A phenylalanine on a β-strand, surrounded by other aromatic and aliphatic side chains, marked the site studied on the target, a DUF3168 domain-containing protein from Bacteroidaceae. The binder was a 119-residue nanobody. All structures and outcomes were computed, and none was confirmed by experiment.

Target sequence: MSLSVAEHILSRMNLSEELKVKVGDRMYPVALSAETKFPFICYERTSVSPLRTKDIRSGEDAVTVDVFVFSDNYKESVQVAEMVRKTLDCTGGIYSTFQVTECYMEDAMESFSENVYMQQLVFNLTTTSV

Starting nanobody: QWQLVESGGGLVQAGGSLRLSCTASGFTVSKNIVGWYRQTAGNEREWVAFILGLRLTIYADSVKGRFTISRDNAKNTVYLQMNSLKPEDTAVYYCAAMPIGRGLGSDYWGQGTPVTVSS

Folding the sequences together gives this model.
């Protein structure tokens, strides 16, 4: 259930017309690469942790997802990353087997090698069973 | 200090295969972006493939389906398996690491390993 959070990521990104203008359909989940013309986006779930509080709530998980933006142009990498943040930060959604009750950007980092610029966005999601 | 050492280059006939290795010291390959660039004489380096995150691999369109990047965390080594080689793959291949965070201008490179593909 929380293992399917890629559905939220992709559903939200597909709603952004400005993002589609920049990357088209080049938004790839883990271990998939159909076309890698710049700019493009990759994403992967990096952790799932059951939430534990004084008030136990069944089915809640804290999920971390990394979203990577790649470009051969620094300004473009930042612009696309800002579009990703705009469409994902502070969002939620209801899906067939789970609900995202919270999604927020925790951190952003950048990296560079030769003519490749990368922006890494870290999102935390809270999910529950439906 | 971060260091990268490439090996495995050489001369091969078109249609052949080579496996390049890149062993890292001073940092952990699984916690950074590590990949391969190549350069022909008189041209800019071009990216070839990267491995990052848990299992993300990305490839330049010119090598997709022929080259495979992989990682052995126990040996702190990244590999580039190059199959179905073409004369246009002739280049010096460089291993590169991209520091995550505030690492602009601080990427790391190996010495390069030459690959020649004869027709």
């Amino acid at each position: 259930m929380s293992l399917s959070v890629a559905e939220h990521i992709l559903s939200r990104m597909n709603l952004s017309e400005e993002l589609k203008v920049k990357v088209g359909d080049r938004m790839y989940p883990v271990a998939l690469s159909a076309e890698t013309k710049f700019p493009f986006i990759c994403y992967e779930r990096t952790s799932v942790s059951p939430l534990r509080t004084k008030d136990i709530r069944s089915g809640e998980d804290a999920v971390t997802v990394d979203v990577f933006v790649f470009s051969d142009n620094y300004k473009e990498s930042v612009q696309v990353a800002e579009m990703v943040r705009k469409t994902l930060d502070c969002t939620g959604g209801i899906y067939s087997t789970f609900q995202v009750t919270e999604c927020y950007m925790e951190d952003a980092m950048e990296s560079f090698s030769e003519n490749v610029y990368m922006q890494q966005l870290v999102f935390n999601l809270t999910t529950t069973s439906v | 200090q971060w260091q990268l050492v490439e090996s495995g280059g050489g001369l091969v006939q078109a249609g052949g295969s080579l496996r390049l290795s890149c062993t890292a010291s001073g940092f952990t390959v699984s916690k950074n972006i590590v990949g391969w660039y190549r350069q022909t004489a008189g041209n800019e380096r071009e990216w070839v493939a990267f491995i990052l995150g848990l299992r993300l691999t990305i490839y330049a369109d010119s090598v997709k389906g022929r080259f495979t990047i992989s990682r052995d965390n126990a040996k702190n080594t990244v590999y580039l398996q190059m199959n179905s080689l073409k004369p246009e793959d002739t280049a010096v291949y460089y291993c590169a690491a991209m520091p995550i965070g505030r690492g602009l201008g601080s990427d790391y490179w190996g010495q390069g390993t030459p690959v020649t593909v004869s027709s």

Numbering ran sequentially along each chain rather than by an antibody scheme, and residues are the binder's unless marked as the target's. Each step edited the parent sequence, the best design up to that point.

Step 1 made G53I/L56E in CDR2, where G53 had grazed target E44 and L56 had rested against target V30, C42, E44 and F68. The predicted verdict was a large loss. No reliable pose emerged. A carboxylate probably suited this largely nonpolar patch beside an acidic residue poorly, although the added bulk at 53 may have contributed.

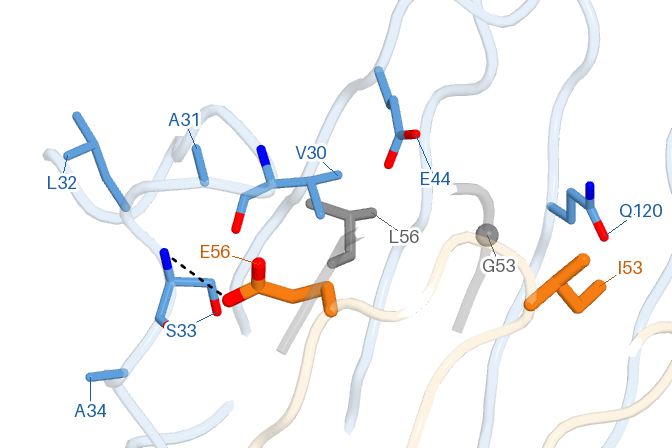
G53I/L56E near target V30, A34 and E44, with old side chains gray, new ones orange and target residues blue. Dashes in these pictures mark polar contacts in a single prediction; a bond that most other predictions lack is treated as absent in the text.

Step 2 made L52F/L54Y. L52 had contacted target F68 and F70, and L54 had touched target E44 and hydrogen-bonded to it through the backbone. Predicted binding was about level with the parent sequence. F52 kept both aromatic partners and added target C42, while Y54 retained only the backbone bond, which needs no particular side chain.

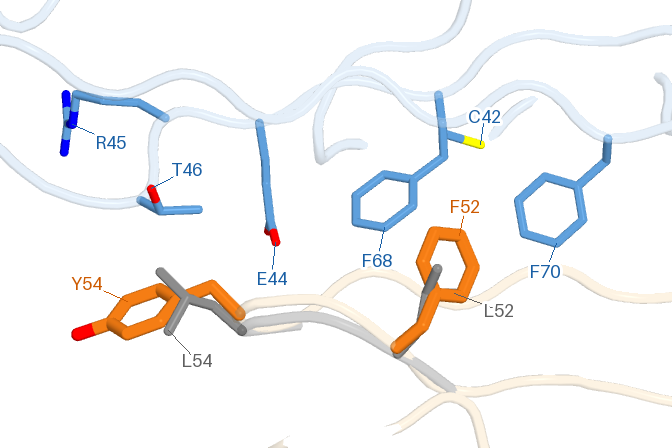
L52F/L54Y with target C42, E44, F68 and F70.

Step 3, L52F/P99H, replaced the same leucine and a CDR3 proline whose backbone had bonded to target S111. The modelled hold stayed much as it was. F52 again met target F68 and F70, whereas H99 only brushed target E110 and S111, suggesting that the proline's bond was dispensable.

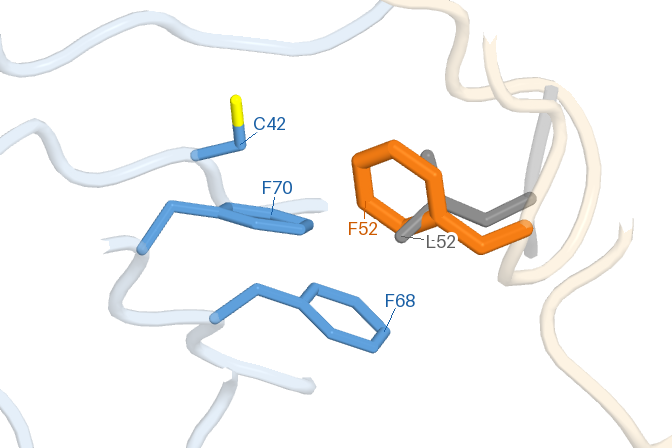
L52F beside target C42, F68 and F70.

Step 4 made I100H/L104Y at CDR3 residues that had lain against target M109 and F112, respectively. The variant was expected to bind about as well as the parent sequence. Each new ring kept the same partner, so these positions apparently tolerated more polar side chains without profiting from them.

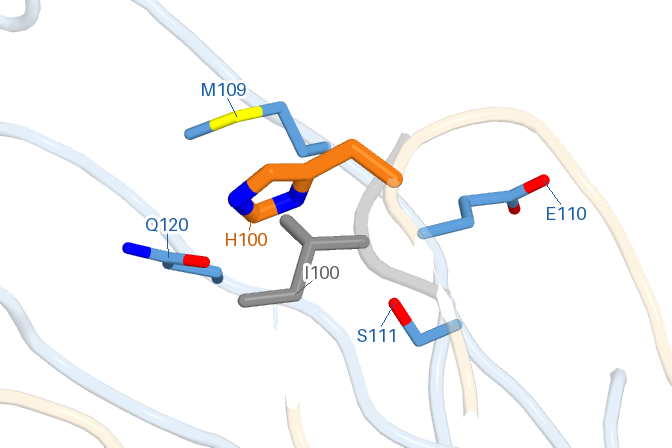
I100H near target M109, E110 and S111.

Step 5 made F50K/M98F. F50 in CDR2 had covered target V116, and M98 in CDR3 had touched target F112 and S113. The pair was predicted to make binding far worse. The binder could not be placed reliably, perhaps because lysine put a charge on a nonpolar contact, or because a rigid ring fitted less well than flexible methionine.

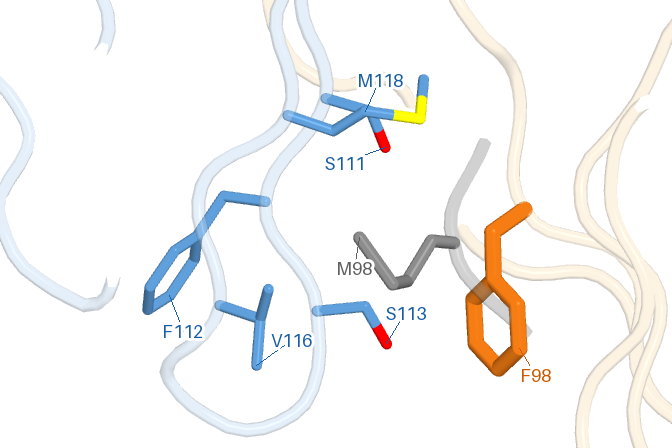
M98F among target F112, S113 and V116.

Step 6, G53E/P99S, altered the glycine near target E44 and the proline bonded to target S111. The computed verdict was neutral. The pose shifted, with E53 near the like charge of target E44 and S99 scarcely reaching target S111. New contacts, including I33 with target F70, may have offset those lost.

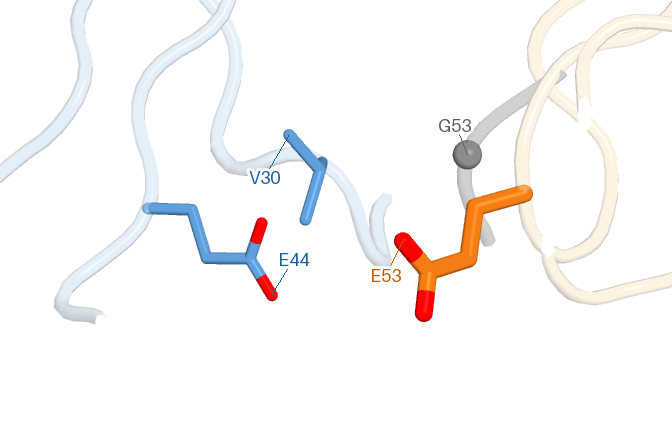
G53E near target V30 and E44, with the old binder superimposed on the new pose.

Step 7 made L52Q/D107Y. L52 had lain on target F68 and F70, and D107 in CDR3 had hydrogen-bonded to target S113 and the backbone of target E114. Predicted binding fell sharply, and no dependable pose remained. Since phenylalanine had been tolerated at 52, a polar amide may have been unsuitable there, but the tyrosine could also have been responsible.

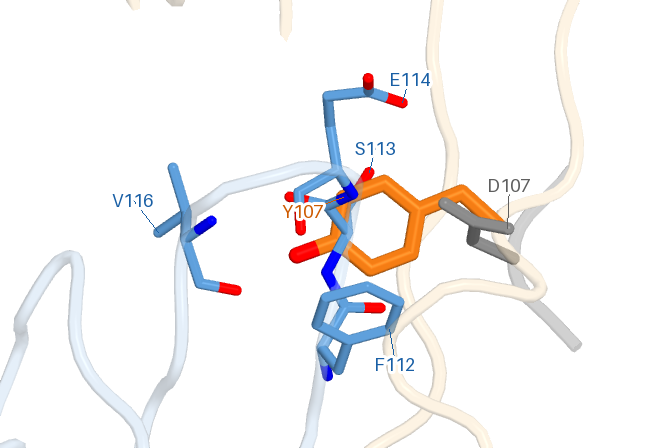
D107Y near target S113 and E114, with the variant superimposed on the earlier pose.

Step 8, M98Y/I100S, replaced the methionine on target F112 and S113 and the isoleucine on target M109. The modelled hold became looser, and the pose was uncertain. Both aromatic replacements at 98 had now accompanied losses, consistent with limited room, although neither was tested alone.

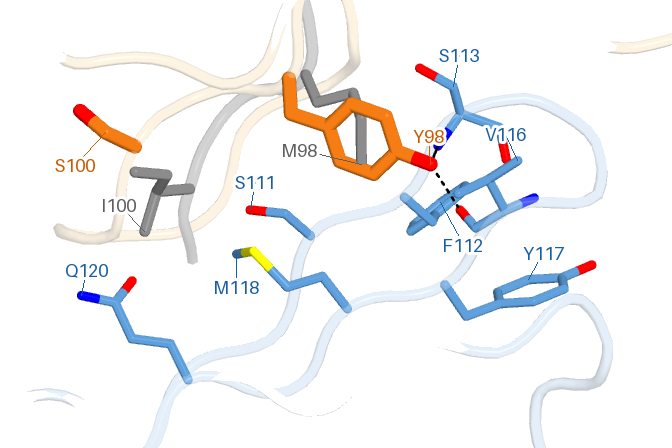
M98Y/I100S with target F112, S113, V116 and M118.

Step 9 made G101T in CDR3, where glycine had shared a backbone hydrogen bond with target E110. The variant was expected to bind better and became the parent sequence. That bond persisted, M98 reached target V116, I100 reached target M118, and R102 formed a salt bridge with target D107. Threonine, being less flexible than glycine, may have helped by positioning its neighbours.

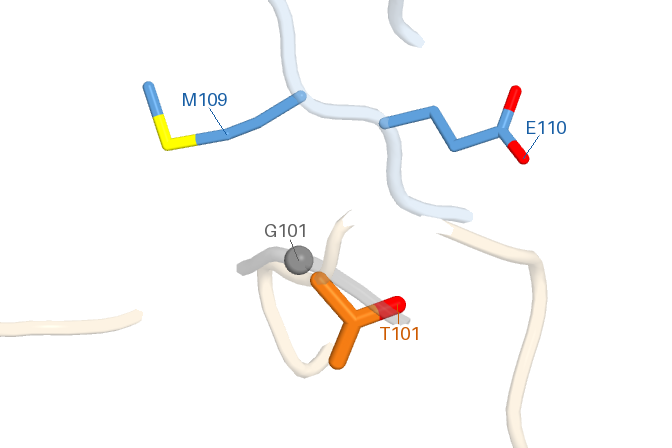
G101T beside target M109 and E110.

Step 10 made I58V/D107P. I58 in CDR2 had contacted target F40, C42 and F70, while D107 had bonded to target S113 and E114 but lain near the latter's negative charge. The pair improved predicted binding and was carried forward. In a shifted pose, V58 met target T36, K37 and F38, P107 rested on target S113, and I33 and L52 gained target F70 and F40, respectively. Relief of charge repulsion and the new seating were both plausible causes.

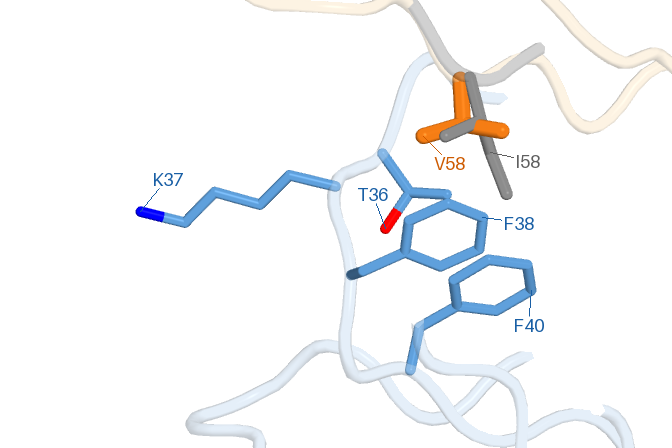
I58V with target T36, K37, F38 and F40, with the old binder superimposed on the new pose.

Step 11, L56V, shortened a leucine that now touched target Y28, A34 and C42. The computed verdict was a large loss. V56 kept target Y28 and C42 but exchanged target A34 for F40. Leucine's reach may have mattered, although so modest an exchange hardly explained the size of the effect.

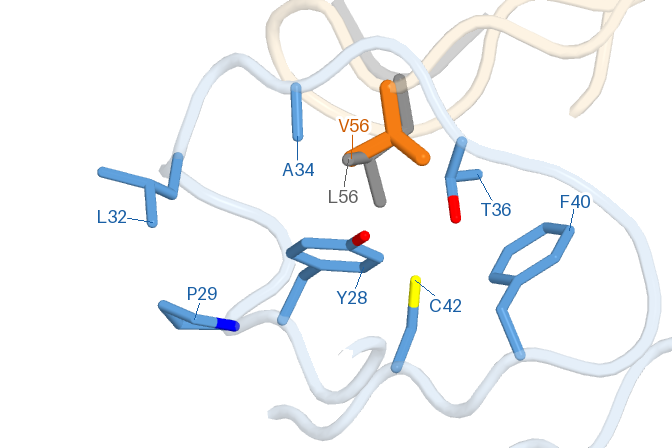
L56V among target Y28, A34, F40 and C42.

Step 12, L56V/P107D, replaced that leucine together with the proline on target S113. Predicted binding was down against the parent sequence. D107 hydrogen-bonded to target S113, and the pose moved toward the earlier arrangement, with V56 on target C42, E44 and F68. The loss was milder than with L56V alone, suggesting that residue 107 influenced the pose and thereby the surroundings of residue 56.

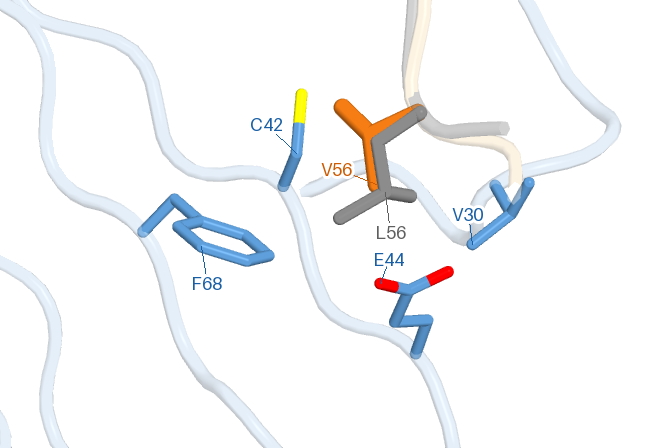
L56V near target C42, E44 and F68, with the old binder superimposed on the new pose.

Step 13 made T57Q in CDR2, where the threonine's backbone had paired with those of target A34 and T36. The modelled hold became far looser. Q57 kept both bonds, but L54 lost target L32, V58 lost target K37 and M98 lost target S113. β-branched threonine favours an extended backbone and may have kept the adjacent residues aligned.

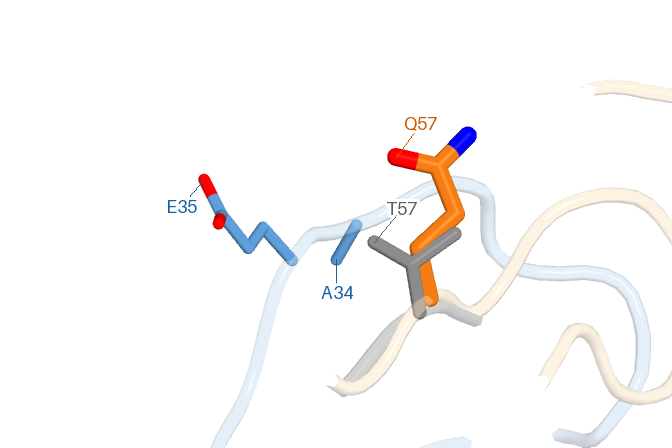
T57Q beside target A34 and E35.

Step 14 made L56V/V58P. L56 had touched target Y28, A34 and C42, and V58 had touched target T36, K37 and F38. The variant was expected to be far less able to bind and gave no trustworthy pose. Proline might have distorted the backbone pairing next to it, but L56V alone had already been very costly.

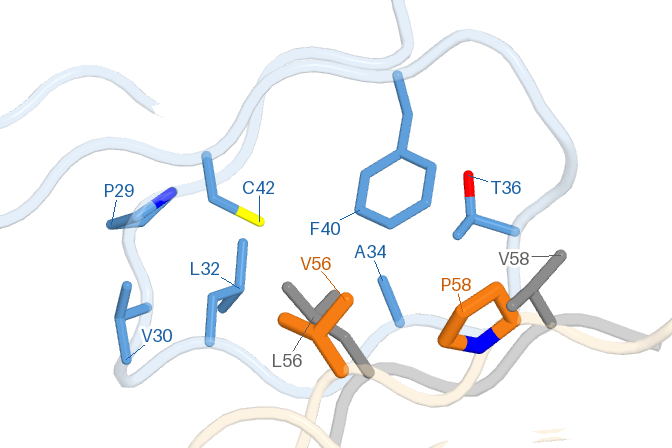
L56V/V58P near target A34, T36, F40 and C42.

Step 15 made I33M/G105L. I33 in CDR1 had contacted target F70, and G105 in CDR3 had skimmed target E110, S111 and F112. The pair was predicted to improve binding and entered the parent sequence. M33 spanned target F38 and F70, L56 gained target T36 and F40, and I100 gained target F70. L105 only grazed target S111, so methionine's reach offered one explanation, but the edits were not separated.

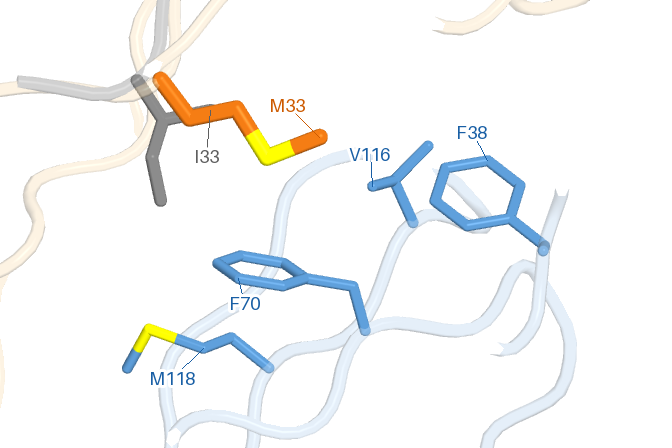
I33M with target F38, F70, V116 and M118.

Step 16 made T57N/R102Y. T57 had paired with the backbone of target A34 and T36, while R102 had formed a salt bridge with target D66 and lain against target M109 and V122. The predicted verdict was a large loss. N57 kept the backbone bonds, but Y102 merely brushed target M109, and framework R45 lost its salt bridge to target E114. Removing the arginine's charge probably hurt, though step 13 indicated that replacing threonine could suffice.

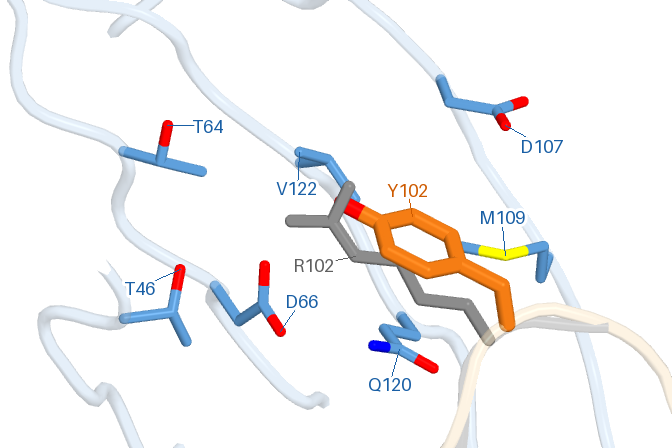
R102Y near target D66, M109 and V122.

The best design, from step 15, carried I33M/I58V/G101T/G105L/D107P. It was predicted to bind far better than the starting nanobody, with a confidently modelled interface.

Final sequence: QWQLVESGGGLVQAGGSLRLSCTASGFTVSKNMVGWYRQTAGNEREWVAFILGLRLTVYADSVKGRFTISRDNAKNTVYLQMNSLKPEDTAVYYCAAMPITRGLLSPYWGQGTPVTVSS

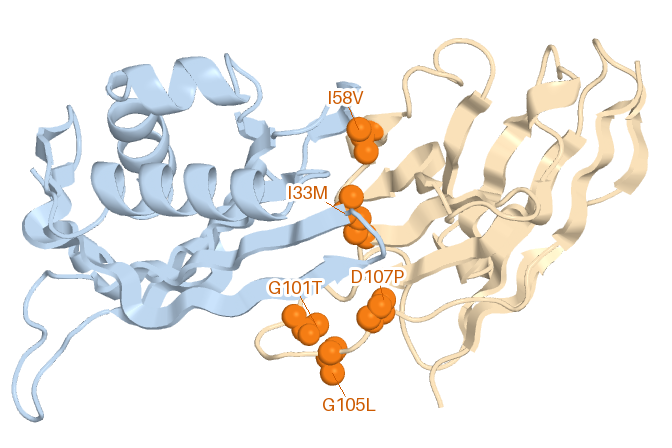
The final complex, with the target pale blue, the binder pale orange and side chains differing from the start as orange spheres.

Overall, the predictions favoured nonpolar cover over target F38, F40, F70 and V116, supplied by M33, W47, F50, L52, V58, M98 and I100. Along target A34 to T36, they favoured leucine over valine at 56 and threonine at 57, where backbone bonds alone were insufficient. In CDR3, threonine was preferred to glycine at 101, and proline at 107 accompanied a gain. R45 and R102 supplied positive charges opposite target E114 and D66. The clearest edits to avoid were L56V and T57Q. On the weaker evidence of paired edits, the predictions also disfavoured charged or polar side chains at 50, 52 and 56, aromatic rings at 98, and loss of the arginine at 102.